The target is a winged helix-turn-helix domain-containing protein from Burkholderia.

Target sequence: MIQIGTLSVDFEQRDIRRQGASLRIGARALDILEVLHRASGSVVSKDDIMDAVWPGLIVEENRLQVHVATLRKALGTSRDLIKTVPGRGYLLVACASPGHRLDQ

Starting nanobody, numbered sequentially along the chain: QVQLQESGGGLVQPGGSLRLSCTASESYEDIIWNGWYRQISGKERELVARINTRRGRTDYSDSVKGRFTITRDNTKNTVYLQMNSLKRGDTAVYYCNALLRVEGRLDQIWGQGTQVTVSS

Predicted structure:
């Protein structure tokens, strides 16, 4: 489990929790969160996110926006950790939380 | 079990150039991006450059734009970082990485790191 704002996330087990309670945010939203997390705070373009999450598919960009909104709602008071960078894409703030870079 | 092998680091004077290479141990078709990150001593690892494998789109951190160039040679499974006009502040361990999809899951792999030291 790693901590992303208010969420405890296990990407391998695909388990996401808030204060111990399981959340269901959908497989695509979790994939998006993982892509942003693995970019280590760098901006990820919309095209790169879509290539990673919907490989080989043609998907409308508003699909990405809907899932980002779901992630922000799940983050609650920590929603600002996912930033929209106009004209560029999205990033997840790389915070100094335990396990973020230390002992992987 | 793709592995990444970095090379090309070393000691260079300010204003000098180095070319880093990162070779994958085998061809892998589902790489979404290759990237170079660096860790300056006492600081968090930061993106230097990234290249999307399908689209060829590149991204650079502001601190290296105009000085560094990332390229990929698909025939050799190798990504390069050409570093020009090096400054003392570029001293760091440089890591290559790849984001890939394996059997429907995202996976990230890292090289071992190569030291770049800019000093007179």
């Amino acid at each position: 489990m790693i901590q992303i704002g208010t969420l405890s996330v296990d990407f391998e087990q695909r388990d996401i929790r808030r204060q111990g309670a399981s959340l269901r945010i959908g497989a695509r939203a979790l994939d998006i969160l993982e892509v942003l997390h693995r970019a280590s705070g760098s901006v990820v373009s919309k095209d790169d996110i879509m290539d990673a999450v919907w490989p080989g598919l043609i998907v409308e960009e508003n699909r990405l926006q809907v899932h980002v909104a779901t992630l922000r709602k799940a983050l609650g008071t920590s929603r600002d950790l996912i930033k929209t960078v106009p004209g560029r894409g999205y990033l997840l703030v790389a915070c100094a939380s335990p396990g973020h870079r230390l002992d992987q | 079990q793709v592995q990444l092998q970095e090379s090309g680091g070393g000691l260079v004077q300010p204003g000098g150039s180095l070319r880093l290479s990162c070779t994958a141990s085998e061809s892998y078709e589902d790489i979404i991006w290759n990237g170079w990150y660096r860790q300056i001593s006492g600081k968090e690892r930061e993106l230097v450059a990234r290249i999307n494998t399908r689209r060829g789109r590149t991204d650079y951190s502001d601190s290296v734009k105009g000085r560094f160039t990332i390229t990929r040679d698909n025939t050799k499974n190798t990504v390069y970082l050409q570093m020009n006009s090096l400054k003392r502040g570029d001293t760091a361990v440089y890591y290559c990485n790849a984001l890939l999809r394996v059997e429907g899951r995202l996976d990230q792999i890292w090289g071992q790191g190569t030291q770049v030291t800019v000093s007179s």

The structures and binding effects described here all come from computation, and none has been measured.

## Three arginines in CDR2

What happens when R54H, R55W and R57F are made together in the starting design, the first template?

Predicted binding is much weaker, and the mutant has no reliable docked position. In the template, the binder's Arg54 forms a salt bridge with target Asp51, and Arg55 pairs with both Asp47 and Asp51. Arg57 sits near a like charge, target Arg88. Losing the bridges to this acidic helix is a plausible cause, though the three swaps cannot be judged separately.

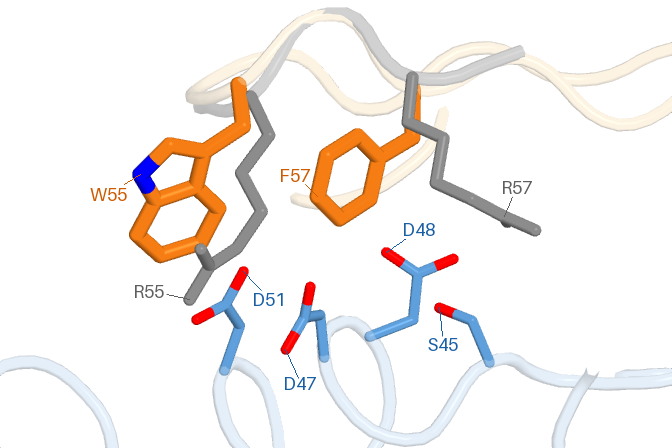
R55W and R57F are overlaid on the template's pose near target Asp47, Asp48 and Asp51, with old side chains gray, new ones orange and target residues blue. In every panel, a dashed line is a polar contact in that particular model; only those that persist from model to model count as bonds in the text.

## Glutamine at 99

How does the CDR3 swap L99Q fare?

It is predicted to be very damaging, leaving the binding mode uncertain. The binder's Leu99 only grazes target Arg38, so its contacts hardly explain such a loss. A polar amide may be a poor substitute for a hydrophobic side chain here.

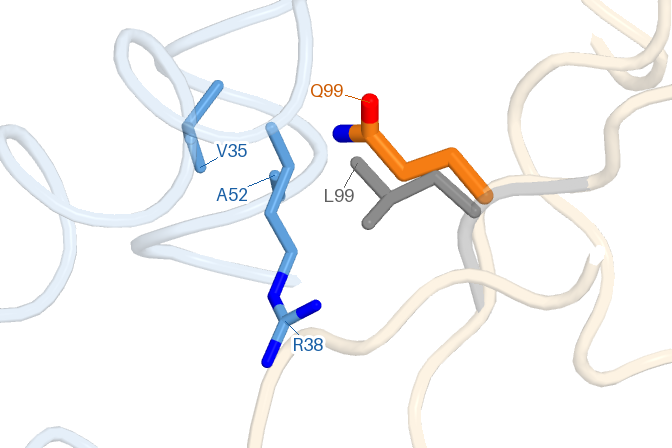
L99Q is placed on the template's pose beside target Val35, Arg38 and Ala52.

## Tyrosine at 99

What about a larger side chain at the same position, L99Y?

This mutant is predicted to bind far more weakly, and it cannot be placed on the target with confidence. Tyrosine offers more surface than leucine for packing near target Arg38, but also brings a hydroxyl that needs a partner. The contacts do not show what makes it unfavorable.

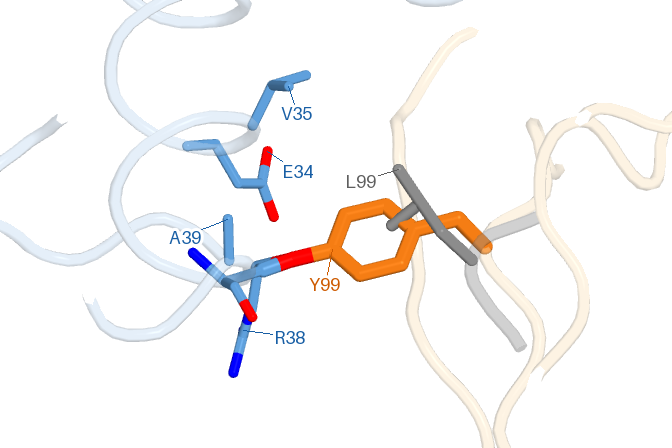
L99Y is shown with target Glu34, Val35, Arg38 and Ala39.

## Arginine at 108

What does Q108R, in CDR3, do?

Predicted binding becomes much weaker, with no dependable model of the complex. The binder's Gln108 rests against target Arg38. An arginine there would put two positive charges side by side, so repulsion is a likely explanation.

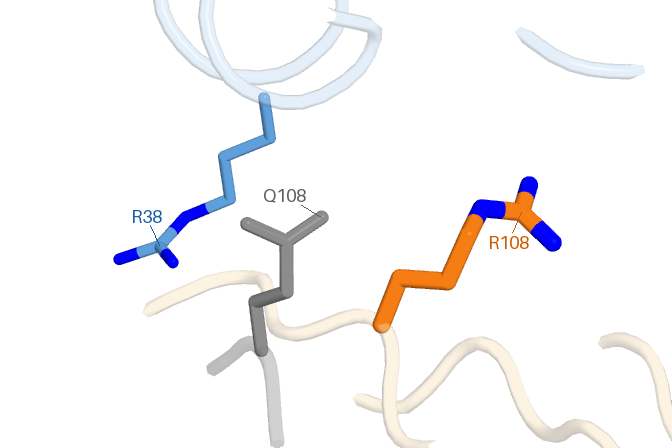
Q108R appears next to target Arg38.

## Alanine at 99

How does the design respond to the smaller side chain of L99A?

The swap is predicted to be severely damaging, and the mutant's placement is uncertain. Alanine probably cannot keep even leucine's light touch on target Arg38. That contact seems too slight to account for the result, so the binder's residue 99 may also help support CDR3.

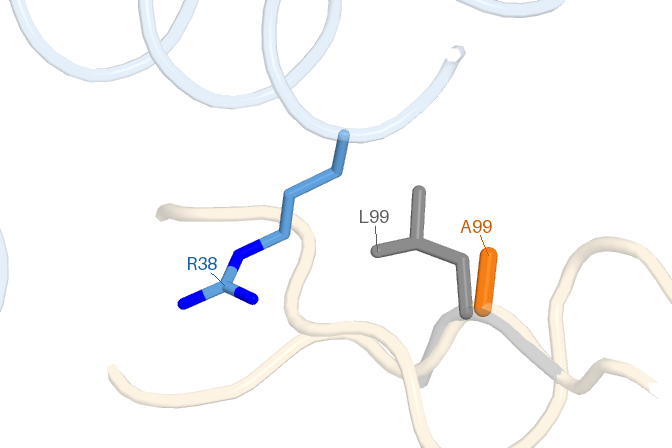
L99A is superimposed on the template's pose near target Arg38.

## Methionine at 33

Can the flexible side chain of W33M stand in for the CDR1 tryptophan?

The mutant is predicted to bind more weakly. The binder's Trp33 covers a hydrophobic patch made of target Val35, Ala39 and Val44, whereas Met33 lies against Asp48 instead. Binder Ile32 gains a contact with target Asp51, but Arg54 loses its salt bridge to that aspartate, and Leu106 leaves target Glu34. The broad ring appears to help seat the whole interface.

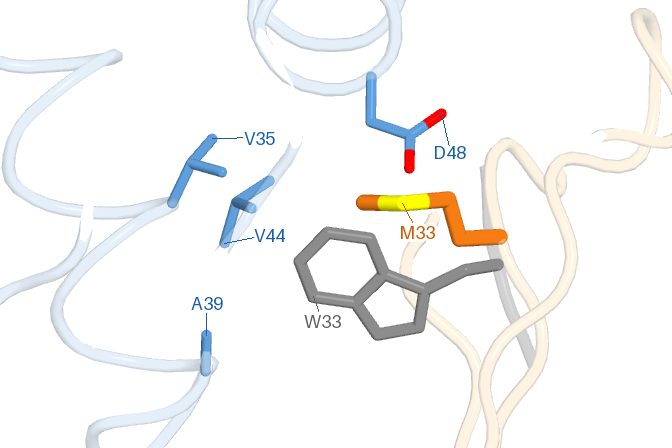
W33M is shown among target Val35, Ala39, Val44 and Asp48.

## Isoleucine at 33

And what of a branched side chain there, W33I?

Predicted binding is far weaker, and no convincing docking emerges. Isoleucine is hydrophobic, but short and compact, and it probably cannot span target Val35, Ala39 and Val44 as tryptophan does. Together with the methionine result, this suggests that the patch needs size and shape as well as hydrophobicity.

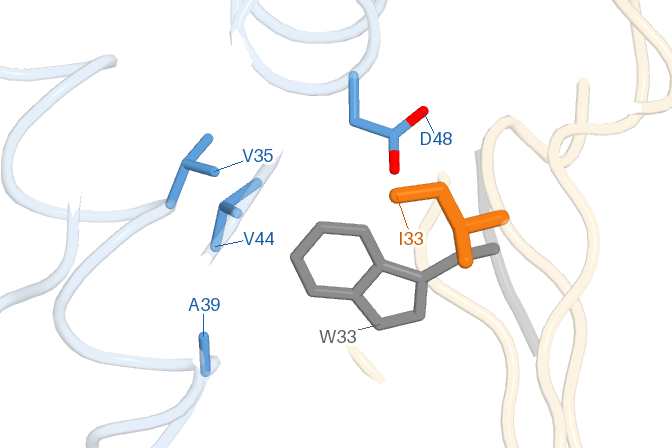
W33I is drawn with target Val35, Ala39, Val44 and Asp48.

## Aspartate at 105

What follows from reversing a CDR3 charge with R105D?

Weaker binding is predicted. The binder's Arg105 brushes Phe11 and Glu12 in a target loop, while Asp105 makes no lasting contact with the target. The shorter side chain may fall short of that loop, and its negative charge would be unwelcome near Glu12.

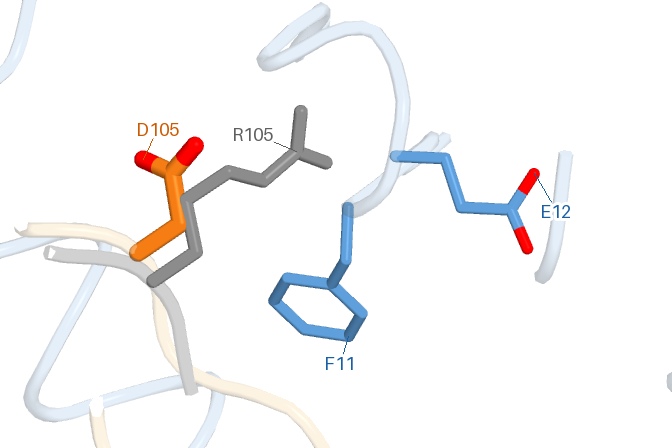
R105D is shown with target Phe11 and Glu12.

## Positions 32, 52 and 99

What comes of combining I32L, N52R and L99Y, one in each CDR?

The combination is predicted to be highly damaging, with the binder's position left unresolved. In the template, binder Ile32 sits against target Ala52, and Asn52 hydrogen-bonds to target Asp48. Arginine suits an aspartate in charge but could be too long for this spot. L99Y was already very unfavorable alone, so little can be concluded about the other two swaps.

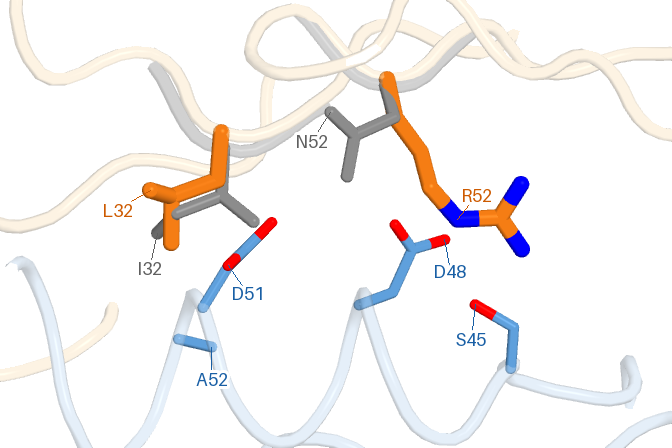
N52R and I32L are overlaid on the template's pose near target Ser45, Asp48, Asp51 and Ala52.

## Leucine at 105

How does a hydrophobic replacement, R105L, do?

It is predicted to bind much more weakly, and the modelled arrangement is unreliable. Leucine might seem a match for target Phe11, but it lacks the reach, charge and hydrogen-bond donors that binder Arg105 can offer near Glu12. Those light contacts do not explain why leucine fares worse than aspartate.

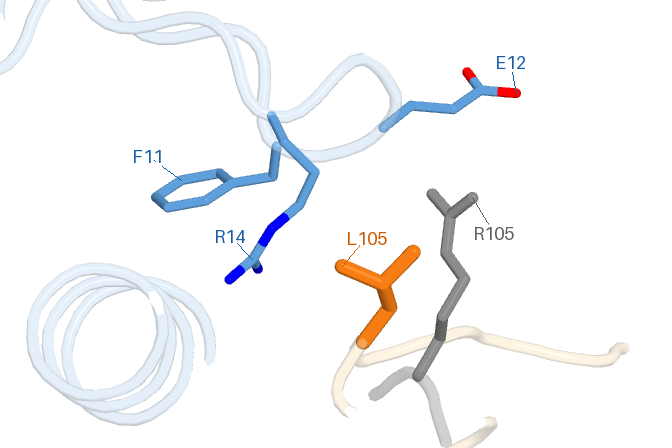
R105L appears with target Phe11, Glu12 and Arg14.

## Three positions in CDR3

What is the effect of L99V, R101Y and R105H together?

Predicted binding is far weaker, with no trustworthy pose. The binder's Arg101 forms a salt bridge with target Asp31, hydrogen-bonds to the backbone of Ala52 and rests on Pro55. Tyrosine cannot keep that charge pair. Positions 99 and 105 have also proved sensitive by themselves, so any of the swaps could contribute.

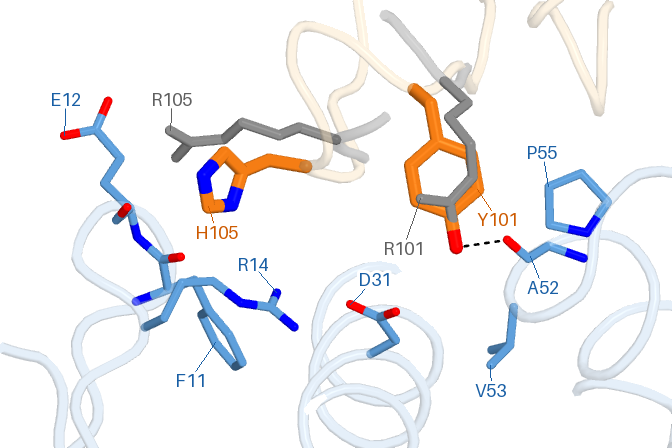
R101Y and R105H are shown with target residues including Phe11, Glu12, Asp31, Ala52 and Pro55.

## Threonine at 57

What happens with the single CDR2 swap R57T?

The mutant is predicted to bind more tightly, and it becomes the template. The binder's Arg57 lay close to target Arg88, while the small, neutral Thr57 just touches target Asp48. With so little new contact, the gain probably comes from relieving repulsion between the two arginines.

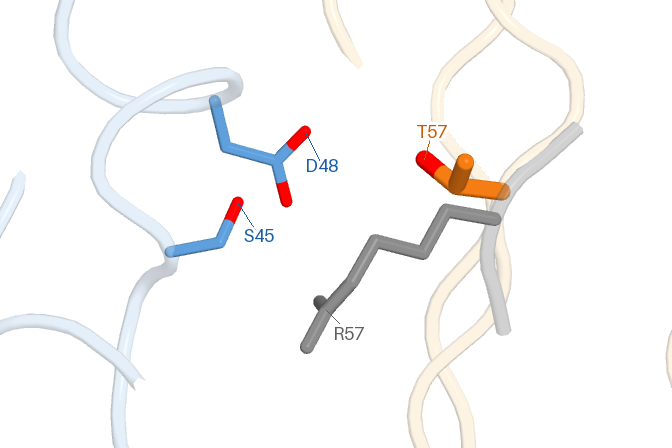
R57T is drawn beside target Ser45 and Asp48.

## Asparagine at 55

With Thr57 in place, how does R55N fare?

It is predicted to be very damaging, and the docking becomes uncertain. The binder's Arg55 lies along target Asp47 and forms salt bridges with both Asp47 and Asp51. Asparagine is short and neutral, so it can form neither bridge. This single swap points to Arg55 as an anchor on the acidic helix.

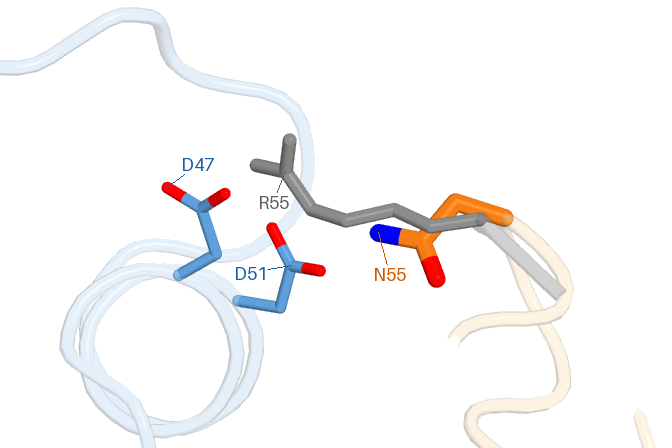
R55N is placed on the template's pose near target Asp47 and Asp51.

## Positions 55, 105 and 106

What do R55K, R105G and L106Y do as a set?

Much weaker binding is predicted, without a well-defined complex. In the current template, binder Arg105 hydrogen-bonds to the backbone of target Phe11 and Glu12 and lies against the like-charged Arg14, while Leu106 contacts target Asp31 and Glu34. Glycine gives up the side chain at 105, and tyrosine adds bulk at 106. Lysine keeps the charge at 55 but may not span two aspartates as arginine does. The separate effects are unknown.

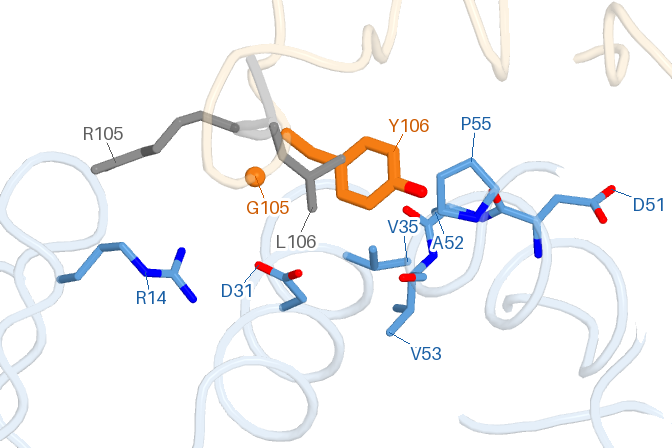
L106Y and R105G are overlaid on the template's pose with target residues including Arg14, Asp31, Val35 and Pro55.

## Positions 52, 99 and 108

What do N52T, L99F and Q108E do as a set?

Predicted binding is much stronger, and all three swaps pass into the template. The binder's Leu99 only skimmed target Val35, Arg38 and Ala52, whereas Phe99 packs against Glu34, Val35 and Arg38. Glu108 keeps glutamine's contact with target Arg38 and adds a salt bridge. Thr52 gives up asparagine's hydrogen bonds to target Asp48 and Asp51 and simply rests on Asp48.

Elsewhere, binder Trp33 trades target Asp48 for Arg38 and Ala39, and framework Tyr37 gains a hydrogen bond to target Ser40. Binder Leu47 and Arg105 lose their packing on target Ser42 and Arg14, respectively.

A closer fit around target Arg38 is a plausible reason for the gain, and it agrees with the poor result of Q108R, but no swap can be credited alone. The contrast between Phe99 and the earlier tyrosine could reflect the hydroxyl or the accompanying changes.

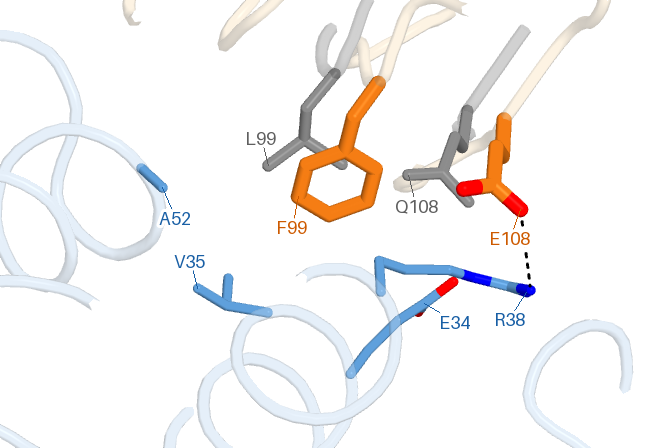
L99F and Q108E are shown with target Glu34, Val35, Arg38 and Ala52.

## Positions 32, 54 and 55

How does this template respond to I32Y, R54N and R55F?

The mutant is predicted to bind far more weakly. The binder's Tyr32 keeps target Ala52 and adds Asp51, Asn54 hydrogen-bonds to Asp51, and Phe55 lies across Asp47, Asp48 and Asp51. Binder Arg50 and Thr52 gain hydrogen bonds to the target's Ala39 backbone and Asp48, respectively, while Tyr37 loses its packing on target Ser40. The salt bridges from both replaced arginines are gone, however. Added packing and neutral hydrogen bonds seem unable to make up for charge pairing on this acidic surface.

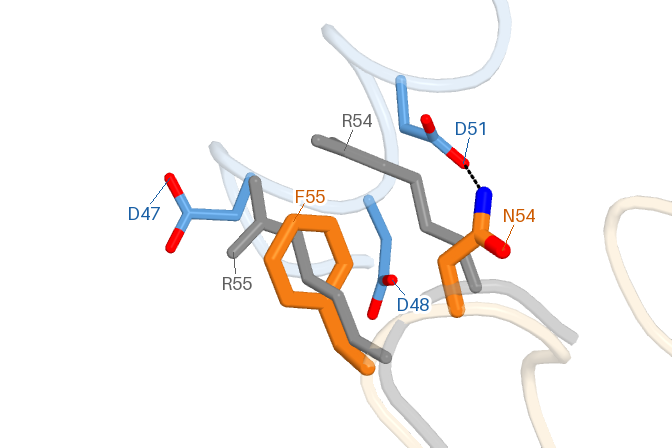
R55F and R54N are drawn with target Asp47, Asp48 and Asp51.

## Positions 55, 101 and 108

What results from R55K, R101M and E108W?

These swaps are predicted to be severely damaging, and the binding mode is left in doubt. Methionine cannot keep binder Arg101's salt bridge to target Asp31, nor can tryptophan keep Glu108's bridge to target Arg38. Lys55 stays positive for target Asp47 and Asp51, but with fewer hydrogen-bond donors. With three charge-paired positions changed at once, lysine itself cannot be judged.

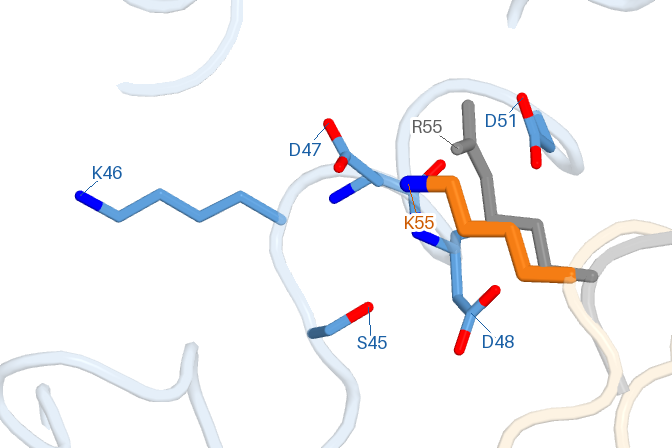
R55K is superimposed on the template's pose near target Lys46, Asp47, Asp48 and Asp51.

## Glutamine at 55

What does R55Q do by itself?

Predicted binding is weaker. The binder's Gln55 lies against target Asp47 and Asp48 and hydrogen-bonds to Asp51, but both of arginine's salt bridges are lost. Binder Thr52 gains a hydrogen bond to target Asp48, while Tyr37 loses its hold on target Ser40. The penalty is milder than for asparagine, perhaps because glutamine reaches farther, although the two were tested on different templates.

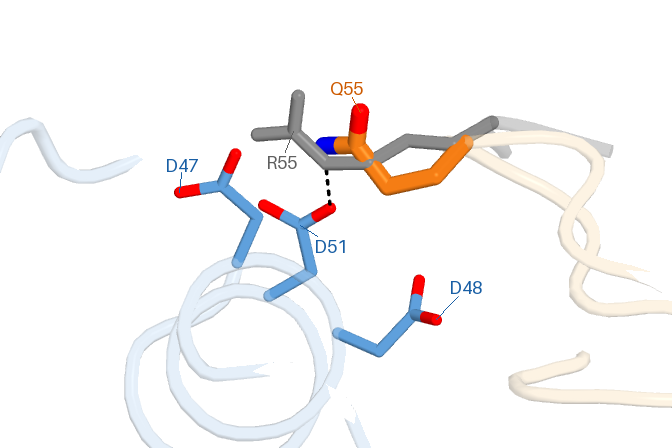
R55Q appears with target Asp47, Asp48 and Asp51.

## Positions 32, 33 and 105

How do I32T, W33D and R105L fare together?

The mutant is predicted to bind much more weakly and has no credible docked position. Aspartate puts a small, charged group where binder Trp33 covered target Val35, Arg38, Ala39 and Val44. Threonine makes the contact with target Ala52 more polar, and leucine cannot supply Arg105's side-chain hydrogen bond to the backbone of target Glu12. Earlier single swaps at 33 and 105 were unfavorable, so both are suspects.

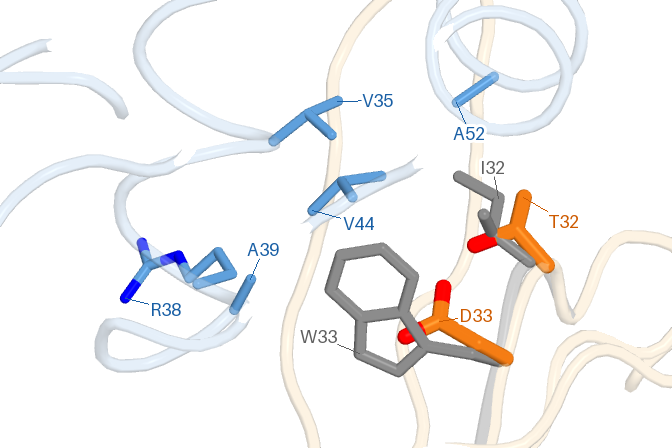
W33D and I32T are overlaid on the template's pose near target Val35, Arg38, Ala39, Val44 and Ala52.

## The resulting design

The best design carries N52T, R57T, L99F and Q108E. It is predicted to bind much more tightly than the starting nanobody, and its interface is modelled with confidence.

Final sequence: QVQLQESGGGLVQPGGSLRLSCTASESYEDIIWNGWYRQISGKERELVARITTRRGTTDYSDSVKGRFTITRDNTKNTVYLQMNSLKRGDTAVYYCNAFLRVEGRLDEIWGQGTQVTVSS

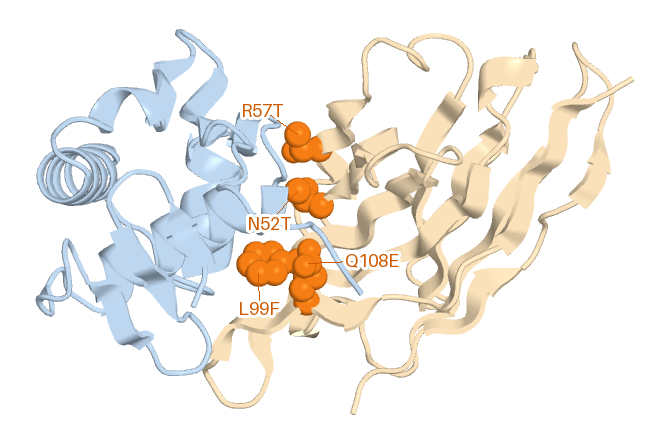
The whole final complex shows the target in pale blue and the binder in pale orange, with side chains that differ from the start as orange spheres.

## What this target wants from a binder

The predictions favor a hydrophobic center flanked by matched charges. At the center, binder Trp33 supplies a broad ring over target Val35, Arg38, Ala39 and Val44, and Ile32 covers target Ala52. Phe99 and Glu108 meet target Arg38 with a nonpolar ring and a negative charge, a pairing favored as part of a set with Thr52.

The target's aspartates are best met by arginines: binder Arg55 for Asp47 and Asp51, Arg54 for Asp51, and Arg101 for Asp31. Only Arg55 among these was tested alone. Binder Arg105 is also preferred, reaching the backbone of target Glu12. A small, neutral threonine suits position 57, where it hydrogen-bonds to target Asp48 in the final model. Binder Tyr37 and Arg50 add hydrogen bonds along the target's Ser40 to Val43 stretch, though neither was varied.

The predictions argue against smaller side chains at 33, neutral ones at 55, and aspartate or leucine at 105. Glutamine, alanine and tyrosine are each disfavored at 99 in the starting design. Arginine is best avoided at 57 and 108, where it faces the target's own Arg88 and Arg38.